Client: How does a binder cover a broad, oily surface while accommodating the charged and polar groups around it? My target is carbon monoxide dehydrogenase subunit G from a Chloroflexota bacterium: MKISGEFTVNAPKQKVWETLNDVEALGSMIPGAKGLREVETDEYTANMDIGIGPIKASFAGNVKIEERDEPNSYTLKVDGNSRHGWMKGTGKVELEEIDAESTLIKADGEIQTGGMIARVGQRMLPGVSKQLMGVFFNNVEKAARKR

My starting design is a 94-residue helical minibinder: SEEEEEDIALEVEILFIILRFTFLFLGFLGGPMDPKELIRIFFKITLRYFIEQAPSPEEKKRVFSFFEKLAKSSEDGEELMAEVEEVKEEEEEQ

Predicted structure:
Amino acid sequence: MKISGEFTVNAPKQKVWETLNDVEALGSMIPGAKGLREVETDEYTANMDIGIGPIKASFAGNVKIEERDEPNSYTLKVDGNSRHGWMKGTGKVELEEIDAESTLIKADGEIQTGGMIARVGQRMLPGVSKQLMGVFFNNVEKAARKR
Amino acid sequence: SEEEEEDIALEVEILFIILRFTFLFLGFLGGPMDPKELIRIFFKITLRYFIEQAPSPEEKKRVFSFFEKLAKSSEDGEELMAEVEEVKEEEEEQ
Repeated sequence: MKISGEFTVNAPKQKVWETLNDVEALGSMIPGAKGLREVETDEYTANMDIGIGPIKASFAGNVKIEERDEPNSYTLKVDGNSRHGWMKGTGKVELEEIDAESTLIKADGEIQTGGMIARVGQRMLPGVSKQLMGVFFNNVEKAARKR
Repeated sequence: SEEEEEDIALEVEILFIILRFTFLFLGFLGGPMDPKELIRIFFKITLRYFIEQAPSPEEKKRVFSFFEKLAKSSEDGEELMAEVEEVKEEEEEQ
């Protein structure tokens, strides 16, 4: 599945860059886990468990950041494995300054899936990914403005 | 039925994995977010998906009942119940 978008955030480009590249803060976002563990420079692993009542969803993930050109762009590669299948994502993020207080974020990526995840995901992903994108970019704006 | 609840639970589990992976992927694009807020967002998105797919008022009632049970068995049950009520209000406005 391809994922792309352009988003304007009301924060300076350098602060947006710092927000997106704050790996320590991103690690704190993982409930019930030790966060991201750095394996090598710009490569991390995480075991991620999330549950609500009797529902327990678990996967193991690997994240790699490549082709970093601060404060302009980077490439992100993520893969995850679970008992229900696998997921892999590749994305490029580019930042463009609109003015001193606003930044354009261009994101372009692809997610691939296998196993039961692919069967369920083909049905579900188109509708839910749009909602997630909105949530994430509003969050980036809030976090960058605080810096 | 019990089979219907097990099918919903399995699909909810898989959707949570998809959302968690997508959020991990987008999280490196989108910055930090409170883990409790993530769970609430995932819960609401998943509930809306199942309500949208339900072919009848009877099926929608079963979906709401399932998610109310999930909320009540969670540490953050009151916040999750608030999400259920918000989705019910949205459905009634249609």

Consultant: It lays its first helix along the target's nonpolar side chains, supported by the following loop and second helix. Every structure and outcome here is a computed prediction, not a laboratory measurement. Each variant is compared with the reference, the best design so far.

Client: Is P32M better, worse or the same for binding?

Consultant: About the same, as predicted. The loop proline touches target A25, M29 and A143, with a backbone hydrogen bond to N139. Methionine trades these for contact with target N139 and V140. Proline stays.

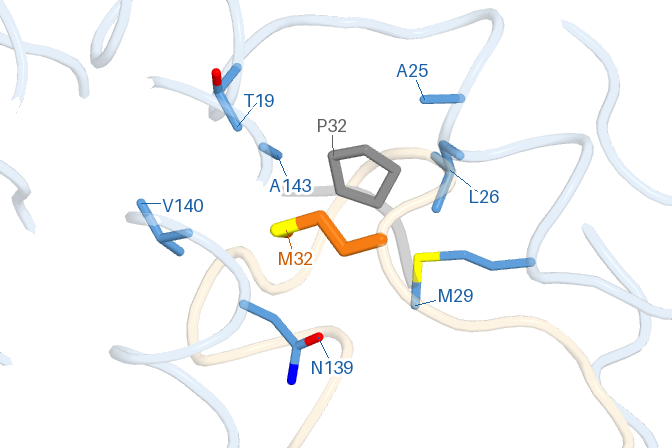
P32M near target A25, M29, N139, V140 and A143, with the old side chain gray, the new one orange and target residues blue. Dashes in these pictures mark polar contacts in a single prediction; the text follows the consensus of the predictions, so the two can differ.

Client: Would R20G mature affinity?

Consultant: Yes, predicted affinity improves. In the first helix, arginine lies against target I30, M48, I50 and F59, whereas glycine only grazes M48 and F59. Removing a bulky charge from oily surroundings probably helps, and binder F16 gains target I50 and A57. This becomes the reference.

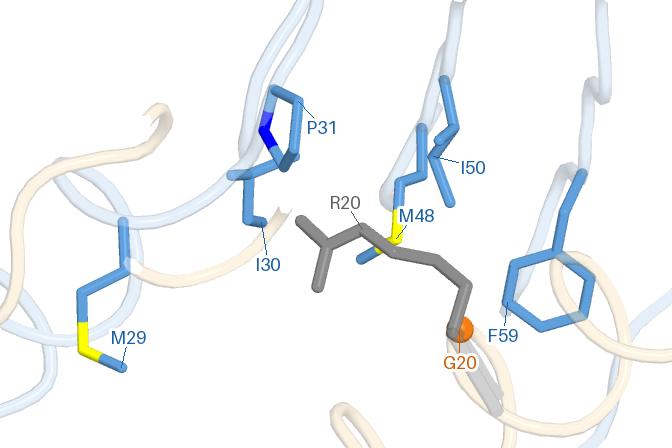
R20G among target I30, M48, I50 and F59.

Client: Is G27N likely to strengthen binding?

Consultant: No, it is expected to weaken it. This loop glycine brushes target L26 and F136, and asparagine adds only a faint touch on M29. The contacts don't explain the loss.

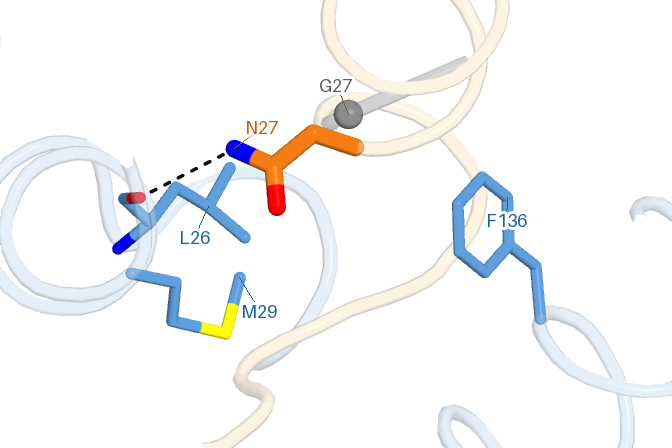
G27N beside target L26, M29 and F136.

Client: Would F28M bind any differently?

Consultant: Essentially no differently, by prediction. The loop phenylalanine meets target L26, V63, I65 and L76, with a backbone hydrogen bond to Y74. Methionine rests on target F136 instead, suggesting that the loop has alternative arrangements. It is not adopted.

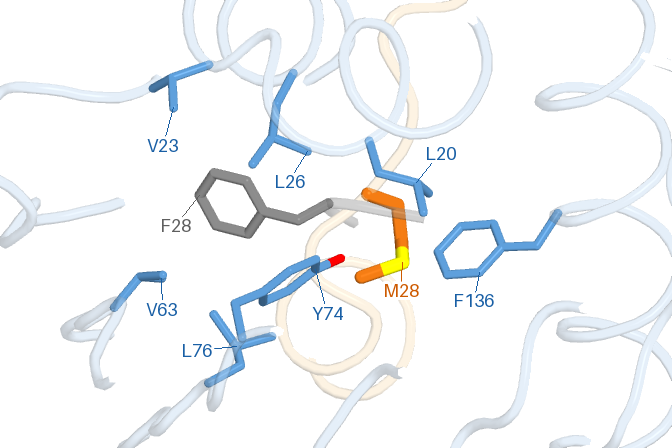
F28M with target L26, V63, Y74, L76 and F136.

Client: Does F28I favor or disfavor complex formation?

Consultant: Neither, in the model. Isoleucine keeps phenylalanine's nonpolar partners, though the hydrogen bond to target Y74 goes, as does binder E11's salt bridge to target R123. The ring appears dispensable, but the reference stands.

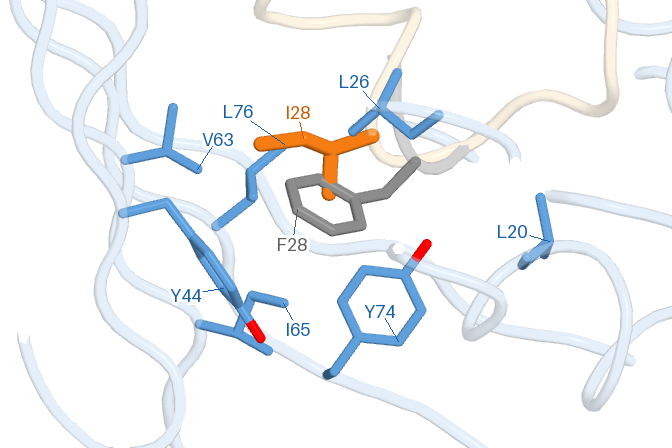
F28I near target L26, V63, I65 and L76.

Client: How does I17Y compare with the reference?

Consultant: Predicted binding is worse. This first-helix isoleucine sits against target A57, F59 and S82. Tyrosine also reaches target S58 and H84, but its larger, polar-tipped ring may fit poorly despite the added contact.

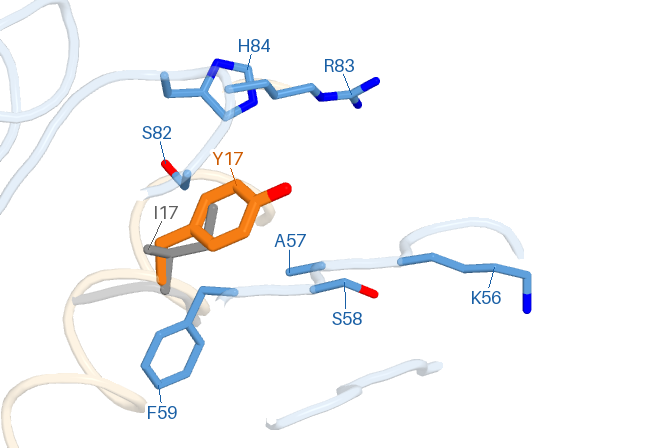
I17Y beside target A57, S58, F59, S82 and H84.

Client: Would G27D count as affinity-maturing?

Consultant: No, it erodes computed affinity. Aspartate still only skims target L26 and F136, while binder F16, L24 and F25 lose target I55, A46 and I111, respectively. Since asparagine also fares worse, the loop may need glycine's smallness or backbone freedom.

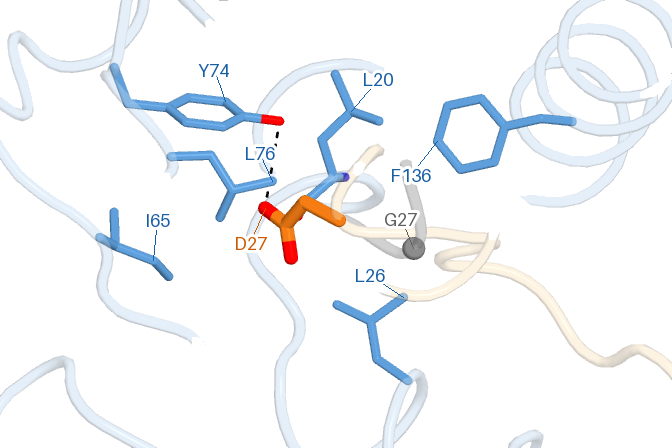
G27D near target L26 and F136.

Client: Should G30L strengthen binding?

Consultant: No, the prediction is weaker binding. Glycine lightly touches target F136, N139 and V140, while leucine presses against M29 and N139. A bulky side chain may distort this part of the loop.

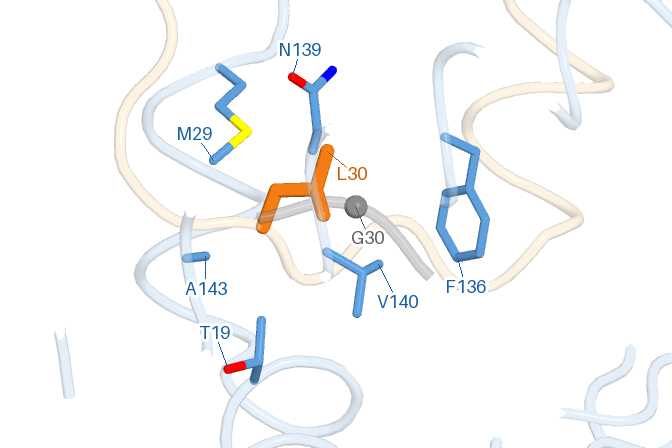
G30L with target M29, F136, N139 and V140.

Client: Would E13W change how tightly the binder holds?

Consultant: Yes, it is predicted to hold more weakly. This first-helix glutamate forms a salt bridge with target R83 and a hydrogen bond with H84. Tryptophan loses both, and its hydrogen bond to the backbone of target K56 apparently cannot compensate.

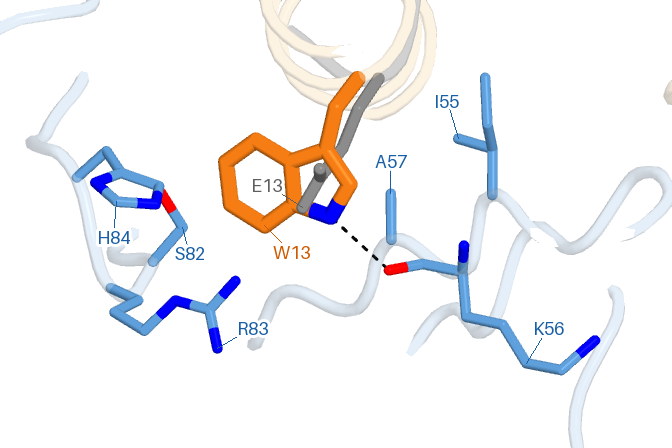
E13W beside target K56, R83 and H84.

Client: Is complex formation favored by E92A?

Consultant: It is predicted to be unaffected. Neither residue makes steady target contact from this spot on the fourth helix. The reference still carries only R20G.

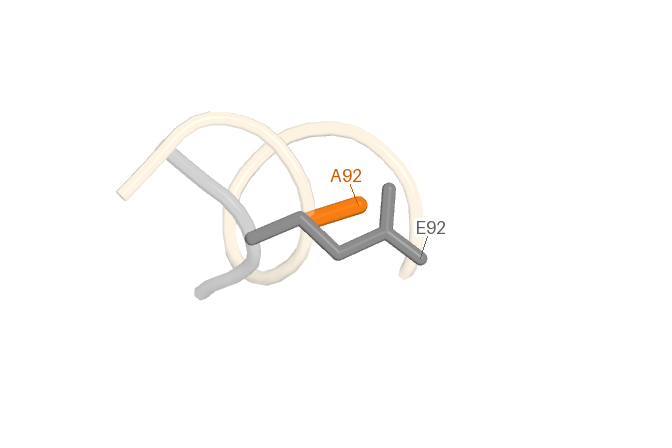
E92A, with no target residue close enough to draw.

Client: Is Y49E better, worse or the same?

Consultant: Better, in predicted binding. The second-helix tyrosine hydrogen-bonds to target R123 and touches M124. Glutamate gives up that bond and lies along target M124, G127 and V128. Binder I39, R48 and F50 gain target I50, Q131 and M124, respectively, so the helix may seat better. Y49E joins R20G in the reference.

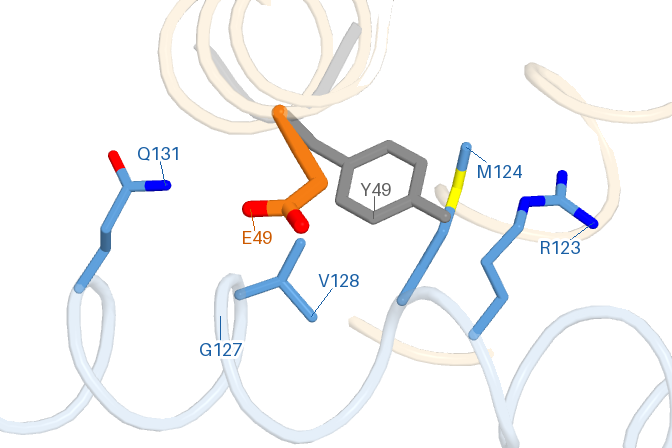
Y49E near target R123, M124, G127 and V128.

Client: Does Q53D mature affinity?

Consultant: No, modelled affinity stays flat. On the second helix, glutamine's hydrogen bond to the backbone of target R123 gives way to a salt bridge with that arginine, while contact with target M124 persists. The exchange looks even, and glutamine stays.

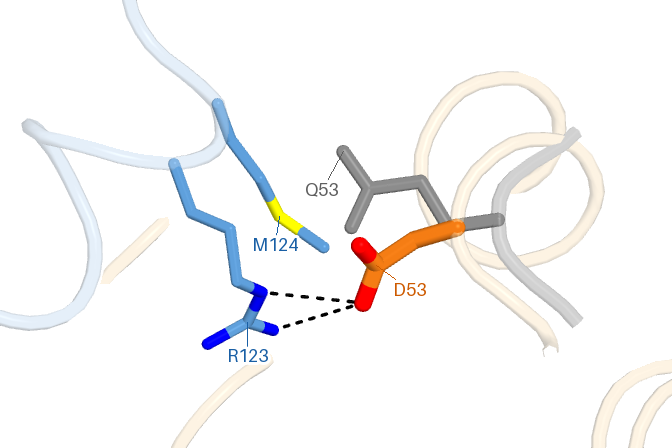
Q53D beside target R123 and M124.

Client: Is L19R likely to tighten binding?

Consultant: No, it is expected to loosen it. This first-helix leucine nestles against target V128 and L132, while arginine scarcely reaches V128. Losing that fit and bringing charge to a nonpolar patch are plausible causes.

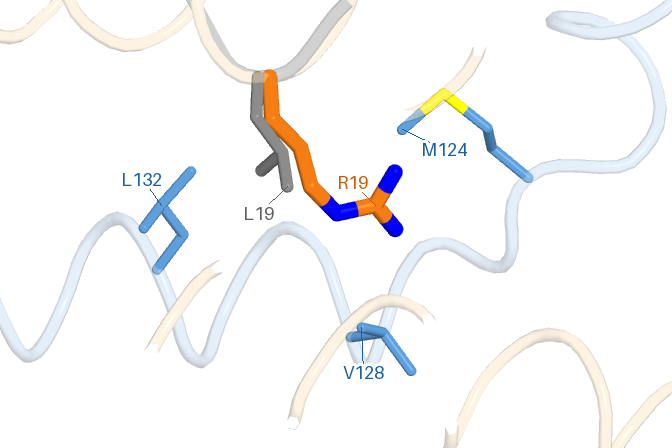
L19R with target M124, V128 and L132.

Client: Would P35A make any difference to binding?

Consultant: Essentially none is predicted. In the second helix, proline touches target M29 and P31, and alanine keeps only P31. The lost contact seems to matter little, and the reference is unchanged.

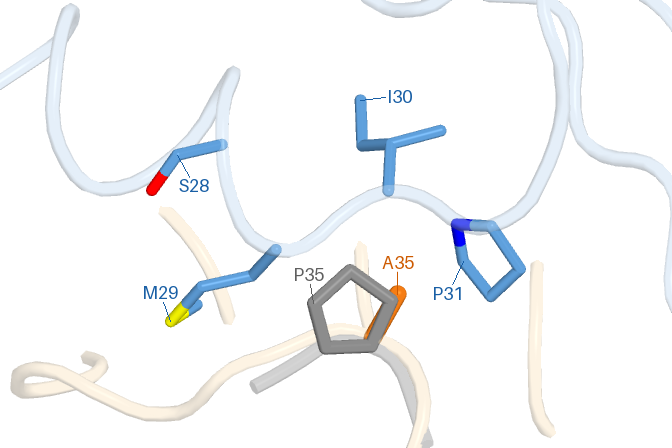
P35A near target M29 and P31.

Client: Is the complex favored or disfavored by F21L?

Consultant: Neither, as computed. The first-helix phenylalanine meets target V78, D79, M87, K88 and I111. Leucine keeps target M87 and finds F59 and G80, apparently a comparable nonpolar fit. Phenylalanine remains.

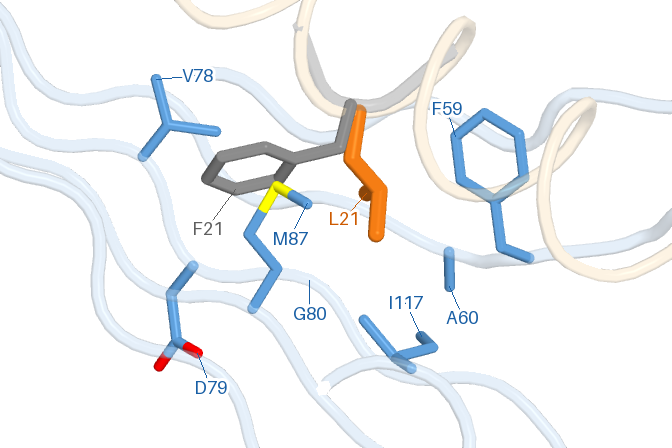
F21L among target F59, V78, D79, G80 and M87.

Client: Does L70M bind better, worse or the same?

Consultant: About the same, by prediction. Both side chains reach from the third helix to target I52 and I55, as suits a conservative hydrophobic mutation. Leucine is kept.

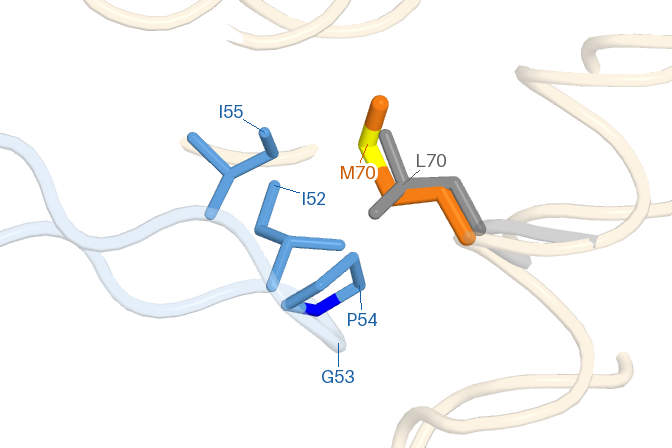
L70M beside target I52 and I55.

Client: Would E11D be an affinity-maturing mutation?

Consultant: No, expected affinity is level. The shorter aspartate preserves this first-helix position's salt bridge with target R123, so charge may matter more than reach. Glutamate stays.

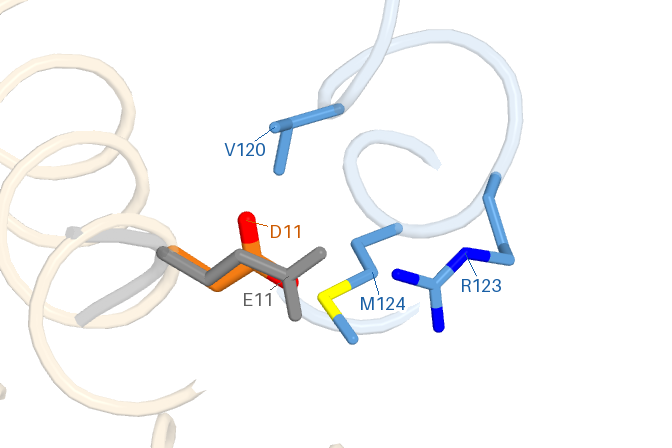
E11D near target V120, R123 and M124.

Client: Is L29R likely to strengthen binding?

Consultant: Yes, according to the prediction. The loop leucine contacts target L20, V93 and F137. Arginine lies along target L20, N21, D22 and L26 and hydrogen-bonds to L20's backbone. Binder F28 also shifts from target L26 and V63 to V135 and F136, so the gain may reflect the polar contact, the rearranged loop or both. This becomes the reference.

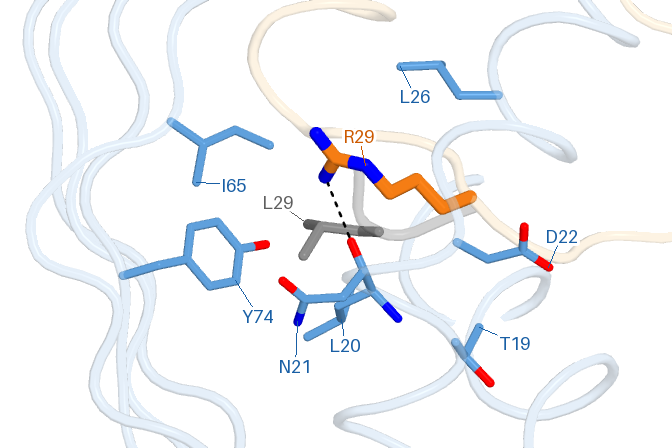
L29R, with the old binder laid onto the new pose, near target L20, N21, D22 and L26.

Client: Which design is best overall?

Consultant: R20G/L29R/Y49E, which is predicted to be far better than the start and has a confidently modelled interface: SEEEEEDIALEVEILFIILGFTFLFLGFRGGPMDPKELIRIFFKITLREFIEQAPSPEEKKRVFSFFEKLAKSSEDGEELMAEVEEVKEEEEEQ

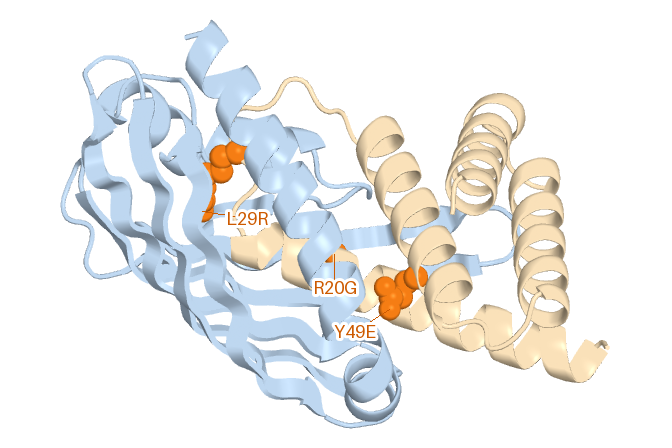
The whole final complex, with the target pale blue, the binder pale orange and side chains that differ from the start as orange spheres.

Client: What does this target want from a binder?

Consultant: The predictions favor a largely hydrophobic first helix. Binder F16, I17, F21, L24 and F25 cover the target's strands, while L15, L19 and L26 meet its helical surface, though most of these roles rest on contacts alone. Acidic residues at binder 11 and 13 pair with target R123 and R83. Within the binder, glycine is favored over arginine at 20, glutamate over tyrosine at 49, and arginine over leucine at 29, where it can bond to the target's backbone. Binder positions 21, 28 and 70 tolerate the nonpolar alternatives tried.

The predictions argue against arginine at binder 19 or 20, where it faces oily side chains, and against tyrosine at 17 or trading the salt bridge at 13 for aromatic bulk. They also favor keeping the binder's loop glycines at 27 and 30, however little they touch the target.